Nanobody mutations against a RelE/ParE family toxin

The target is a bacterial type II toxin-antitoxin system RelE/ParE family toxin, with this sequence: MQWRVAETRKVEKQLRRLPKNIQLIYRGLCDDIEQGGPTPFGWDSRPLKGYEDHYRITLAKKYRVIIHVVSPSIIVVKVAHRKDVYR

The starting nanobody, numbered sequentially along its chain, is: EVQLAESGGGLVEPGGSLRLSCAASGRLFRYYLMGWGRQAPGKQRELVATILSPSIINYVDSVKGRFTISRDNAKNTVYLQMNSLKPEDTAVYYCNAVDLLNPGAGNESWGQGTQVTVSS

A model of the two together, with the target as the first chain:
Amino acid sequence: MQWRVAETRKVEKQLRRLPKNIQLIYRGLCDDIEQGGPTPFGWDSRPLKGYEDHYRITLAKKYRVIIHVVSPSIIVVKVAHRKDVYR
Amino acid sequence: EVQLAESGGGLVEPGGSLRLSCAASGRLFRYYLMGWGRQAPGKQRELVATILSPSIINYVDSVKGRFTISRDNAKNTVYLQMNSLKPEDTAVYYCNAVDLLNPGAGNESWGQGTQVTVSS
Repeated sequence: MQWRVAETRKVEKQLRRLPKNIQLIYRGLCDDIEQGGPTPFGWDSRPLKGYEDHYRITLAKKYRVIIHVVSPSIIVVKVAHRKDVYR
Repeated sequence: EVQLAESGGGLVEPGGSLRLSCAASGRLFRYYLMGWGRQAPGKQRELVATILSPSIINYVDSVKGRFTISRDNAKNTVYLQMNSLKPEDTAVYYCNAVDLLNPGAGNESWGQGTQVTVSS
């Protein structure tokens, strides 16, 4: 299965606000998602409570990535610090 | 702090190949920008290849097309496949790790090195 990661315009703005080390780590996550799907090996990826086909992935301890799986696409719909991710 | 252990060095004829390995300790390996540097006698150490992920790989021009860096996150290991070796590749090769999770002074580690000698 070949997975393709896509980002919303909102997420592109969110990414530019993150520290540069976090942006690099995020790109590594996207590579691993494209190879391994929504629960890539070595990442803490969990189903998002109350949502079908959505996962929450921990990024560098303090950040969260929300994805929506529309096979074979994985759409990143939010990237934020954990204190802000559910707002 | 990450600890790094290199292996795979040796003596090889020009045109030959070697594969270097570096085992890294620690649970957060995926957050490390891994790399290889080298230092020839009387020269400054130079970083020759780095890898974070398949889309984030860099080489210096002198090794492009001849060296391939790769990593196995399940085994906490980084590799350097060196093909078409030349006498100028003779150096001690060091594994390098940069901790992206905790940036700042002291986030870089180097291994003890493995000797590569390319001799006609």

All structures and binding effects here are predicted by a model, and none is an experimental finding.

1. Q: What does L52F in the binder's CDR2 do? A: Predicted affinity increases. Leucine touches only target L24, whereas phenylalanine also reaches I25 and G28, and binder I56 gains contact with L24. The broad ring probably suits this helix face, where glycine leaves room beside hydrophobic side chains. L52F enters the baseline, the best design so far.

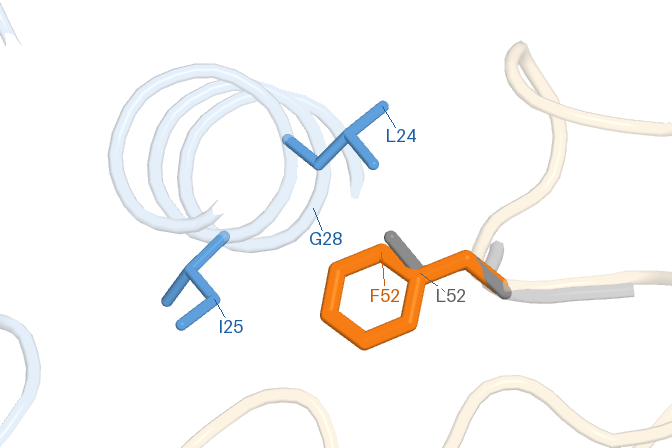
L52F beside target L24, I25 and G28, with the old side chain gray, the new one orange and the target's residues blue. Only one of the repeated predictions is pictured each time, with dashes for its possible hydrogen bonds; the text counts only contacts that most of the models share.

2. Q: What happens with F52N at the same position? A: Predicted affinity decreases sharply, and the model cannot place the binder reliably. Small, polar asparagine is presumably a poor substitute for a ring lying against target L24, I25 and G28. The baseline keeps F52.

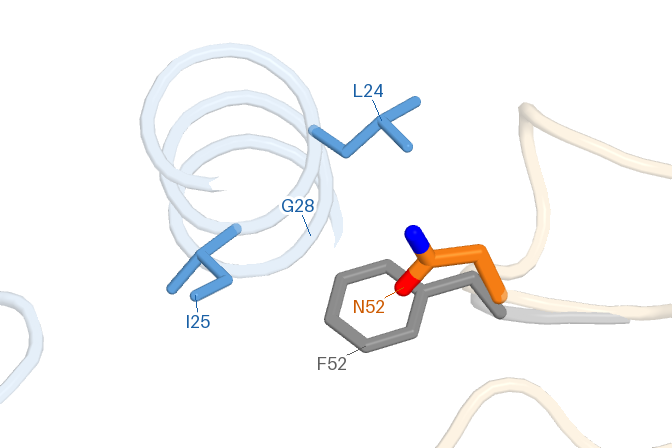
F52N, laid onto the earlier design's pose, with target L24, I25 and G28.

3. Q: How does Y31W in the binder's CDR1 fare? A: It decreases predicted affinity. Tyrosine rests against target I25 and W43, but tryptophan retains only W43. Binder R30 also loses its contact with target W43, and binder S53 its packing against target D31, suggesting that the bulkier ring unsettles its neighbors. Y31 stays.

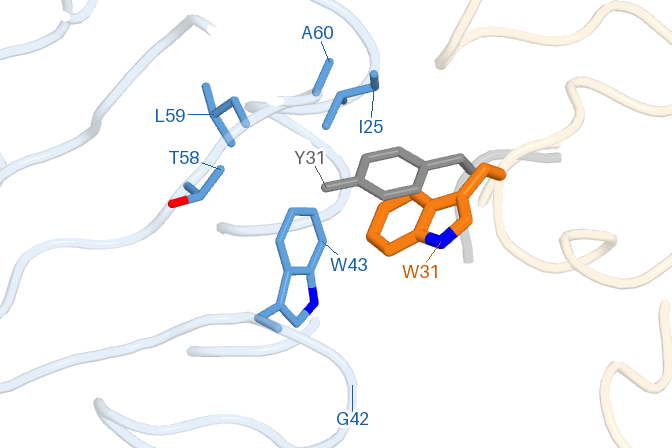
Y31W among target I25, W43, T58, L59 and A60.

4. Q: What follows from V98R in the binder's CDR3? A: Predicted affinity decreases. Neither valine nor arginine touches the target consistently, so the contacts do not explain the result. A long, charged side chain might disturb the base of the loop. V98 is retained.

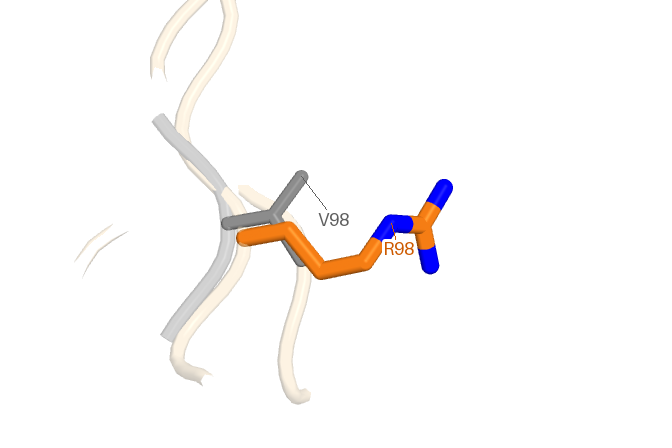
V98R, with no target residue close enough to be drawn.

5. Q: What if the binder takes R30F in CDR1 and S55T in CDR2? A: There is a large decrease in predicted affinity. Phenylalanine keeps arginine's contact with target W43 and adds G42, but cannot form its salt bridge to D32. Threonine still hydrogen-bonds to target D31 and also rests against it, but the bond from the binder's backbone disappears. Either polar loss could matter, and both mutations are dropped.

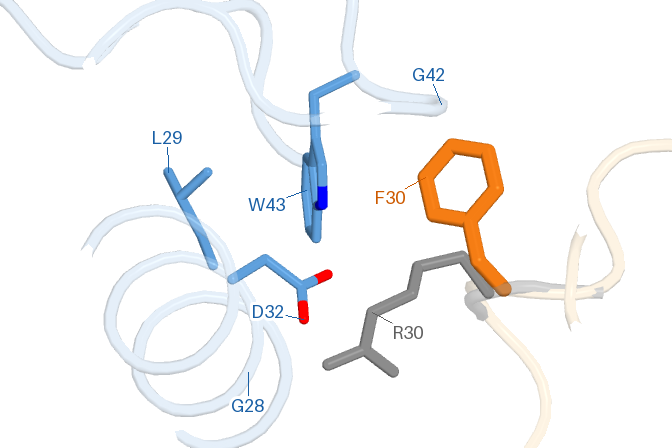
R30F near target G28, D32, G42 and W43.

6. Q: What is the effect of Y31A in the binder's CDR1? A: Predicted affinity decreases steeply, and no dependable binding arrangement emerges. Alanine removes the ring that lay against target I25 and W43. Taken with Y31W, this suggests a site that needs filling and fits tyrosine better than a larger ring. The baseline stands.

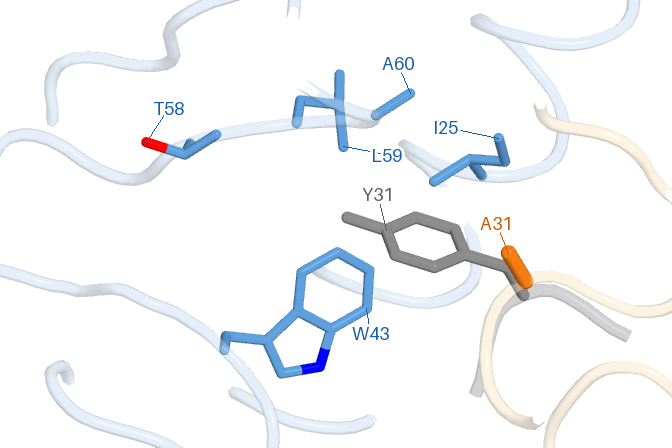
Y31A with target I25, W43, T58, L59 and A60.

7. Q: How does S53T in the binder's CDR2 compare? A: Predicted affinity decreases. Threonine preserves serine's hydrogen bond and packing with target D31 and additionally touches G28. However, binder P54 loses contact with D31, and binder S55 loses its backbone hydrogen bond to it. The extra methyl group may nudge the loop out of position. S53 remains.

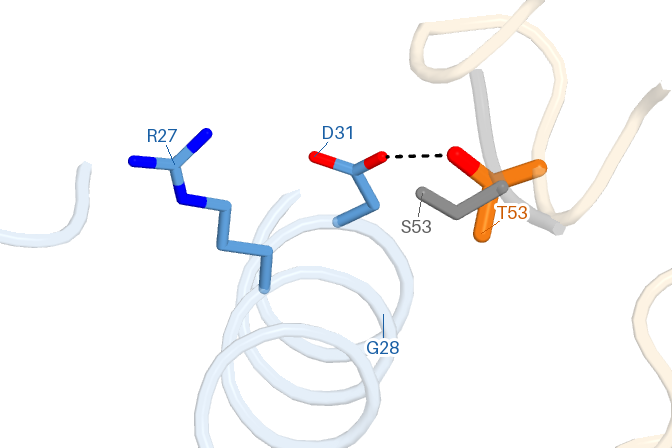
S53T beside target R27, G28 and D31.

8. Q: What does G104D do in the binder's CDR3? A: Predicted affinity is essentially unchanged. Neither residue makes lasting contact with the target, so the new charge appears to have no partner there. The mutation is not adopted.

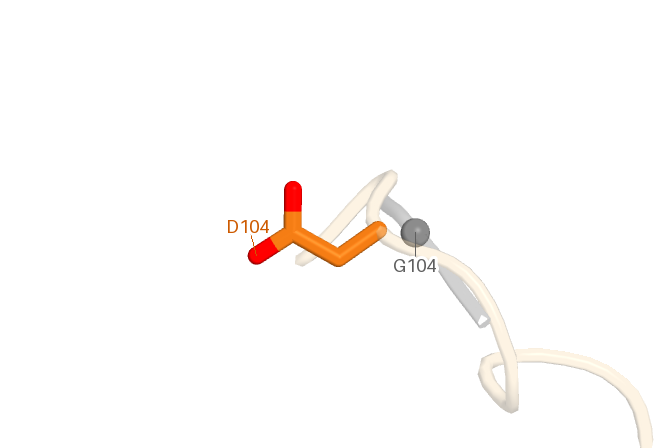
G104D, with no target residue near enough to show.

9. Q: What comes of pairing F52L and S53R in the binder's CDR2? A: Predicted affinity decreases greatly, and the binder's placement becomes uncertain. The pair replaces the ring against target L24, I25 and G28 and the hydroxyl beside target D31. This variant is simply the starting design plus S53R, which implicates arginine in the lost placement. It may be too large here, despite a charge that complements D31. Neither mutation is kept.

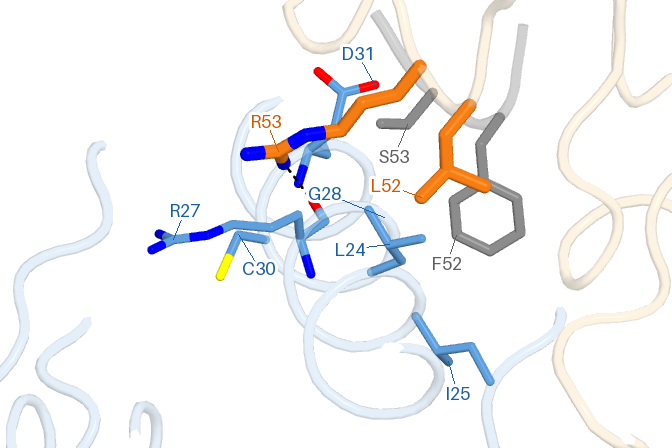
S53R and F52L with target L24, I25, R27, G28 and D31.

10. Q: How does the binder respond to R30K in CDR1 with P54E in CDR2? A: A large decrease in predicted affinity results, with no reliable model of the complex. Lysine keeps the positive charge but lacks the flat group arginine offers to target D32 and W43. Glutamate puts a negative charge where proline touched target D31, so repulsion is plausible. The trial cannot separate these effects, and the baseline is unchanged.

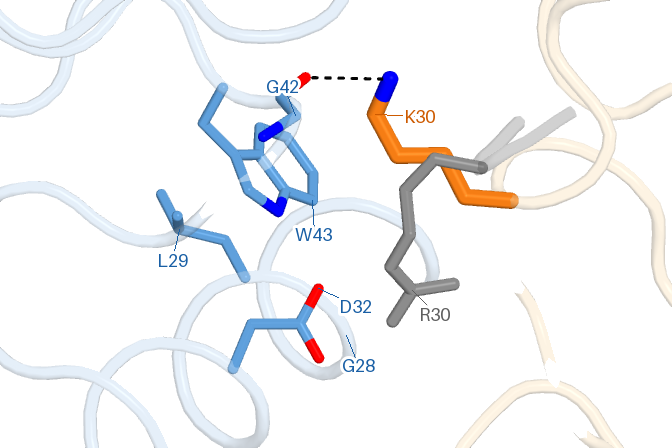
R30K near target G28, D32, G42 and W43.

11. Q: What about S53N in the binder's CDR2? A: Predicted affinity decreases sharply, and the model settles on no convincing arrangement. Asparagine can form hydrogen bonds, but its longer amide probably cannot fit where serine's hydroxyl meets target D31. Serine stays.

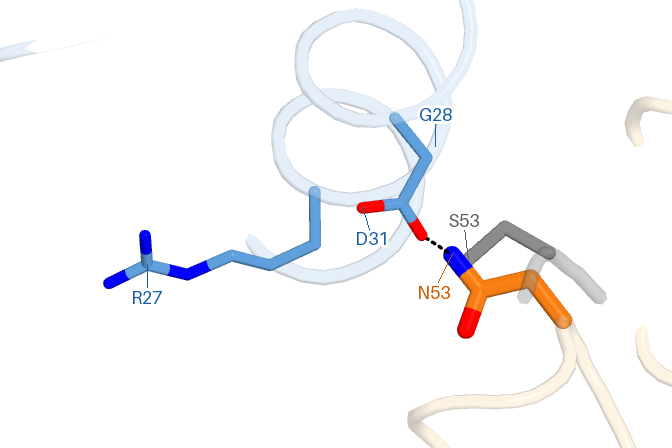
S53N with target R27, G28 and D31.

12. Q: What does P54R do in the binder's CDR2? A: It increases predicted affinity. Proline sits against target D31, whereas arginine only grazes D31, E34 and Q35. Such light contacts explain little, though a positive charge near this acidic stretch may help. P54R joins L52F in the baseline.

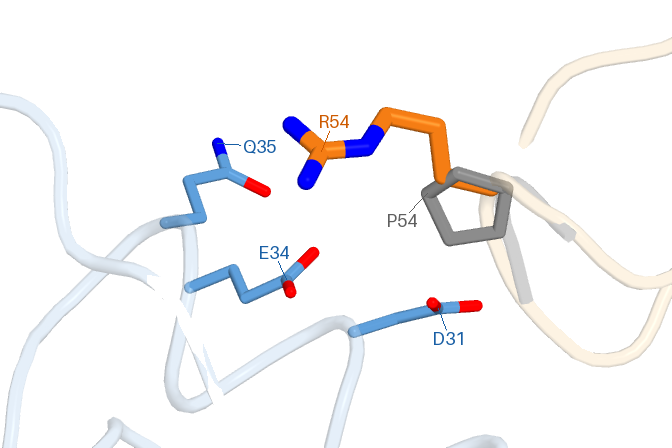
P54R near target D31, E34 and Q35.

13. Q: What happens when the binder combines R30F in CDR1 with S55H in CDR2? A: Predicted affinity decreases. Phenylalanine lies against target G42 and W43, giving up arginine's salt bridge to D32 and hydrogen bond to the G28 backbone. Histidine preserves serine's hydrogen bonding to target D31 and adds packing. The losses at binder position 30 are the likelier cause, although neither mutation is tested alone. Both are discarded.

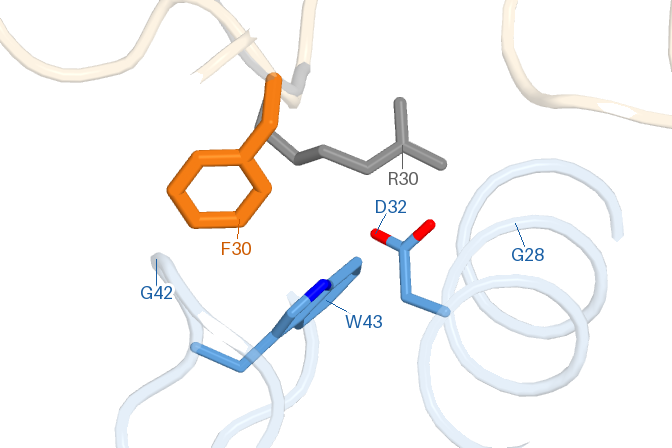
R30F with target G28, D32, G42 and W43.

14. Q: How do R30Y in the binder's CDR1 and L100A in its CDR3 fare together? A: The pair decreases predicted affinity. Tyrosine touches target G42 and W43 and hydrogen-bonds to the G42 backbone, but arginine's links to D32 and G28 are gone. Alanine keeps the backbone hydrogen bond to target N21 and the contact with I25, yet no longer reaches L24. Lost charge pairing and reduced hydrophobic contact could each contribute. The baseline keeps R30 and L100.

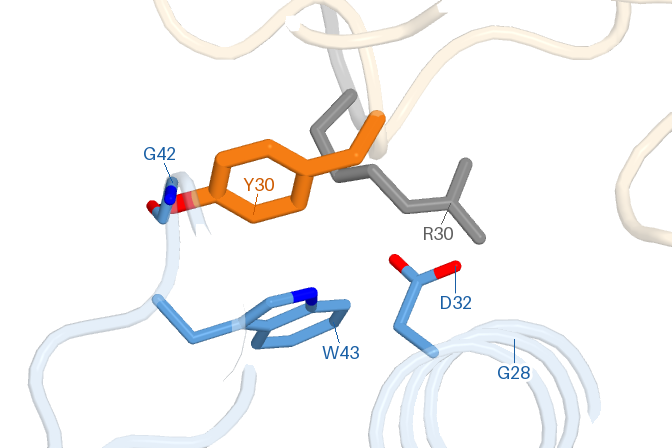
R30Y beside target G28, D32, G42 and W43.

15. Q: What does S53N do now that the binder's CDR2 carries R54? A: Predicted affinity again decreases greatly. Asparagine trades serine's contacts with target D31 for packing against G28 and hydrogen bonds to D32 and the G28 backbone. Binder R54 gains a salt bridge to target D32, and binder R30 a hydrogen bond to the target's F41 backbone. Meanwhile, binder S55 loses its backbone bond to D31, and framework residue A74 leaves F41. The new contacts apparently cannot make up for the weakened hold on D31. S53 is retained.

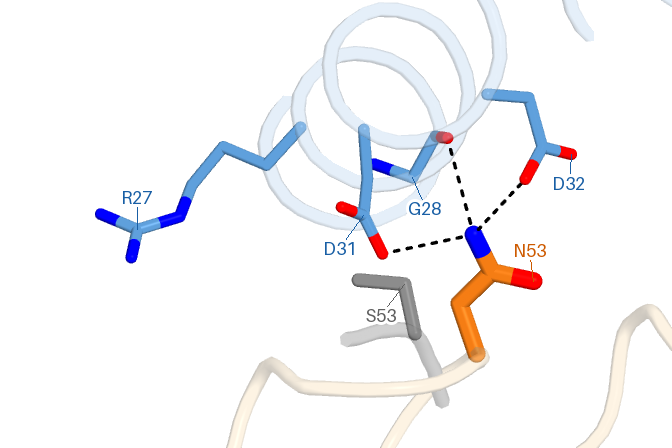
S53N with target R27, G28, D31 and D32.

16. Q: What is the effect of L101I and G104N in the binder's CDR3? A: Predicted affinity increases. Leucine touches target A60, while isoleucine also reaches K61, although binder F52 loses contact with target L24. Position 104 has no sustained target contact before or after. Isoleucine's branched shape may fit this target loop better, but neither mutation can be credited alone. Both enter the baseline.

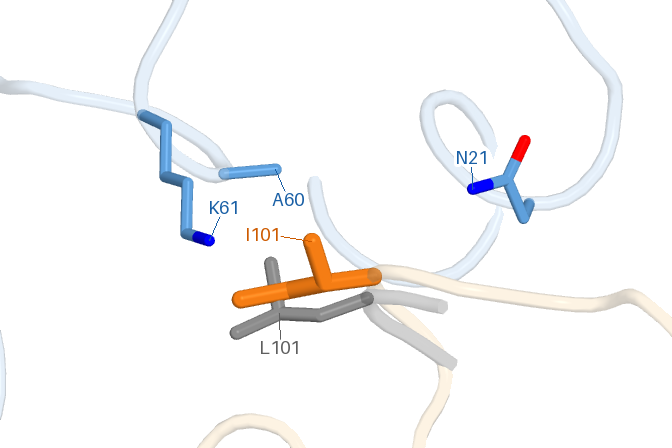
L101I with target N21, A60 and K61.

The best design carries L52F, P54R, L101I and G104N. Its predicted affinity is far higher than the starting design's, and its interface is modelled with confidence. Its sequence is: EVQLAESGGGLVEPGGSLRLSCAASGRLFRYYLMGWGRQAPGKQRELVATIFSRSIINYVDSVKGRFTISRDNAKNTVYLQMNSLKPEDTAVYYCNAVDLINPNAGNESWGQGTQVTVSS

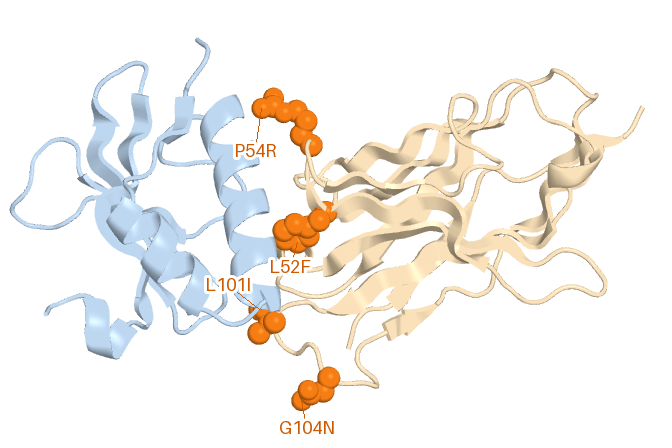
The whole final complex, with the target pale blue, the binder pale orange and the side chains that differ from the start as orange spheres.

The predictions favor hydrophobic cover for the target's helix around L24, I25 and G28, supplied by an aromatic ring at binder position 52, with I56 and L100 alongside. They favor tyrosine at binder position 31, which in the final model touches target I25, W43 and A60 and hydrogen-bonds to the backbone of T58 and A60. Binder I101 extends the contact to target K61.

At the acidic end of the helix, the predictions favor small serines at binder positions 53 and 55, hydrogen-bonded to target D31. Arginines complete the pattern in the final model, with binder R30 pairing with target D32 and binder R54 with target E34.

The changes to avoid on the binder are a small polar residue at 52, alanine or tryptophan at 31, arginine at 98, and anything larger than serine at 53. Replacing R30 also looks unfavorable, though it is only tested alongside other mutations. Extra contacts do not appear to help when they come at the cost of the hydrogen bonds to target D31.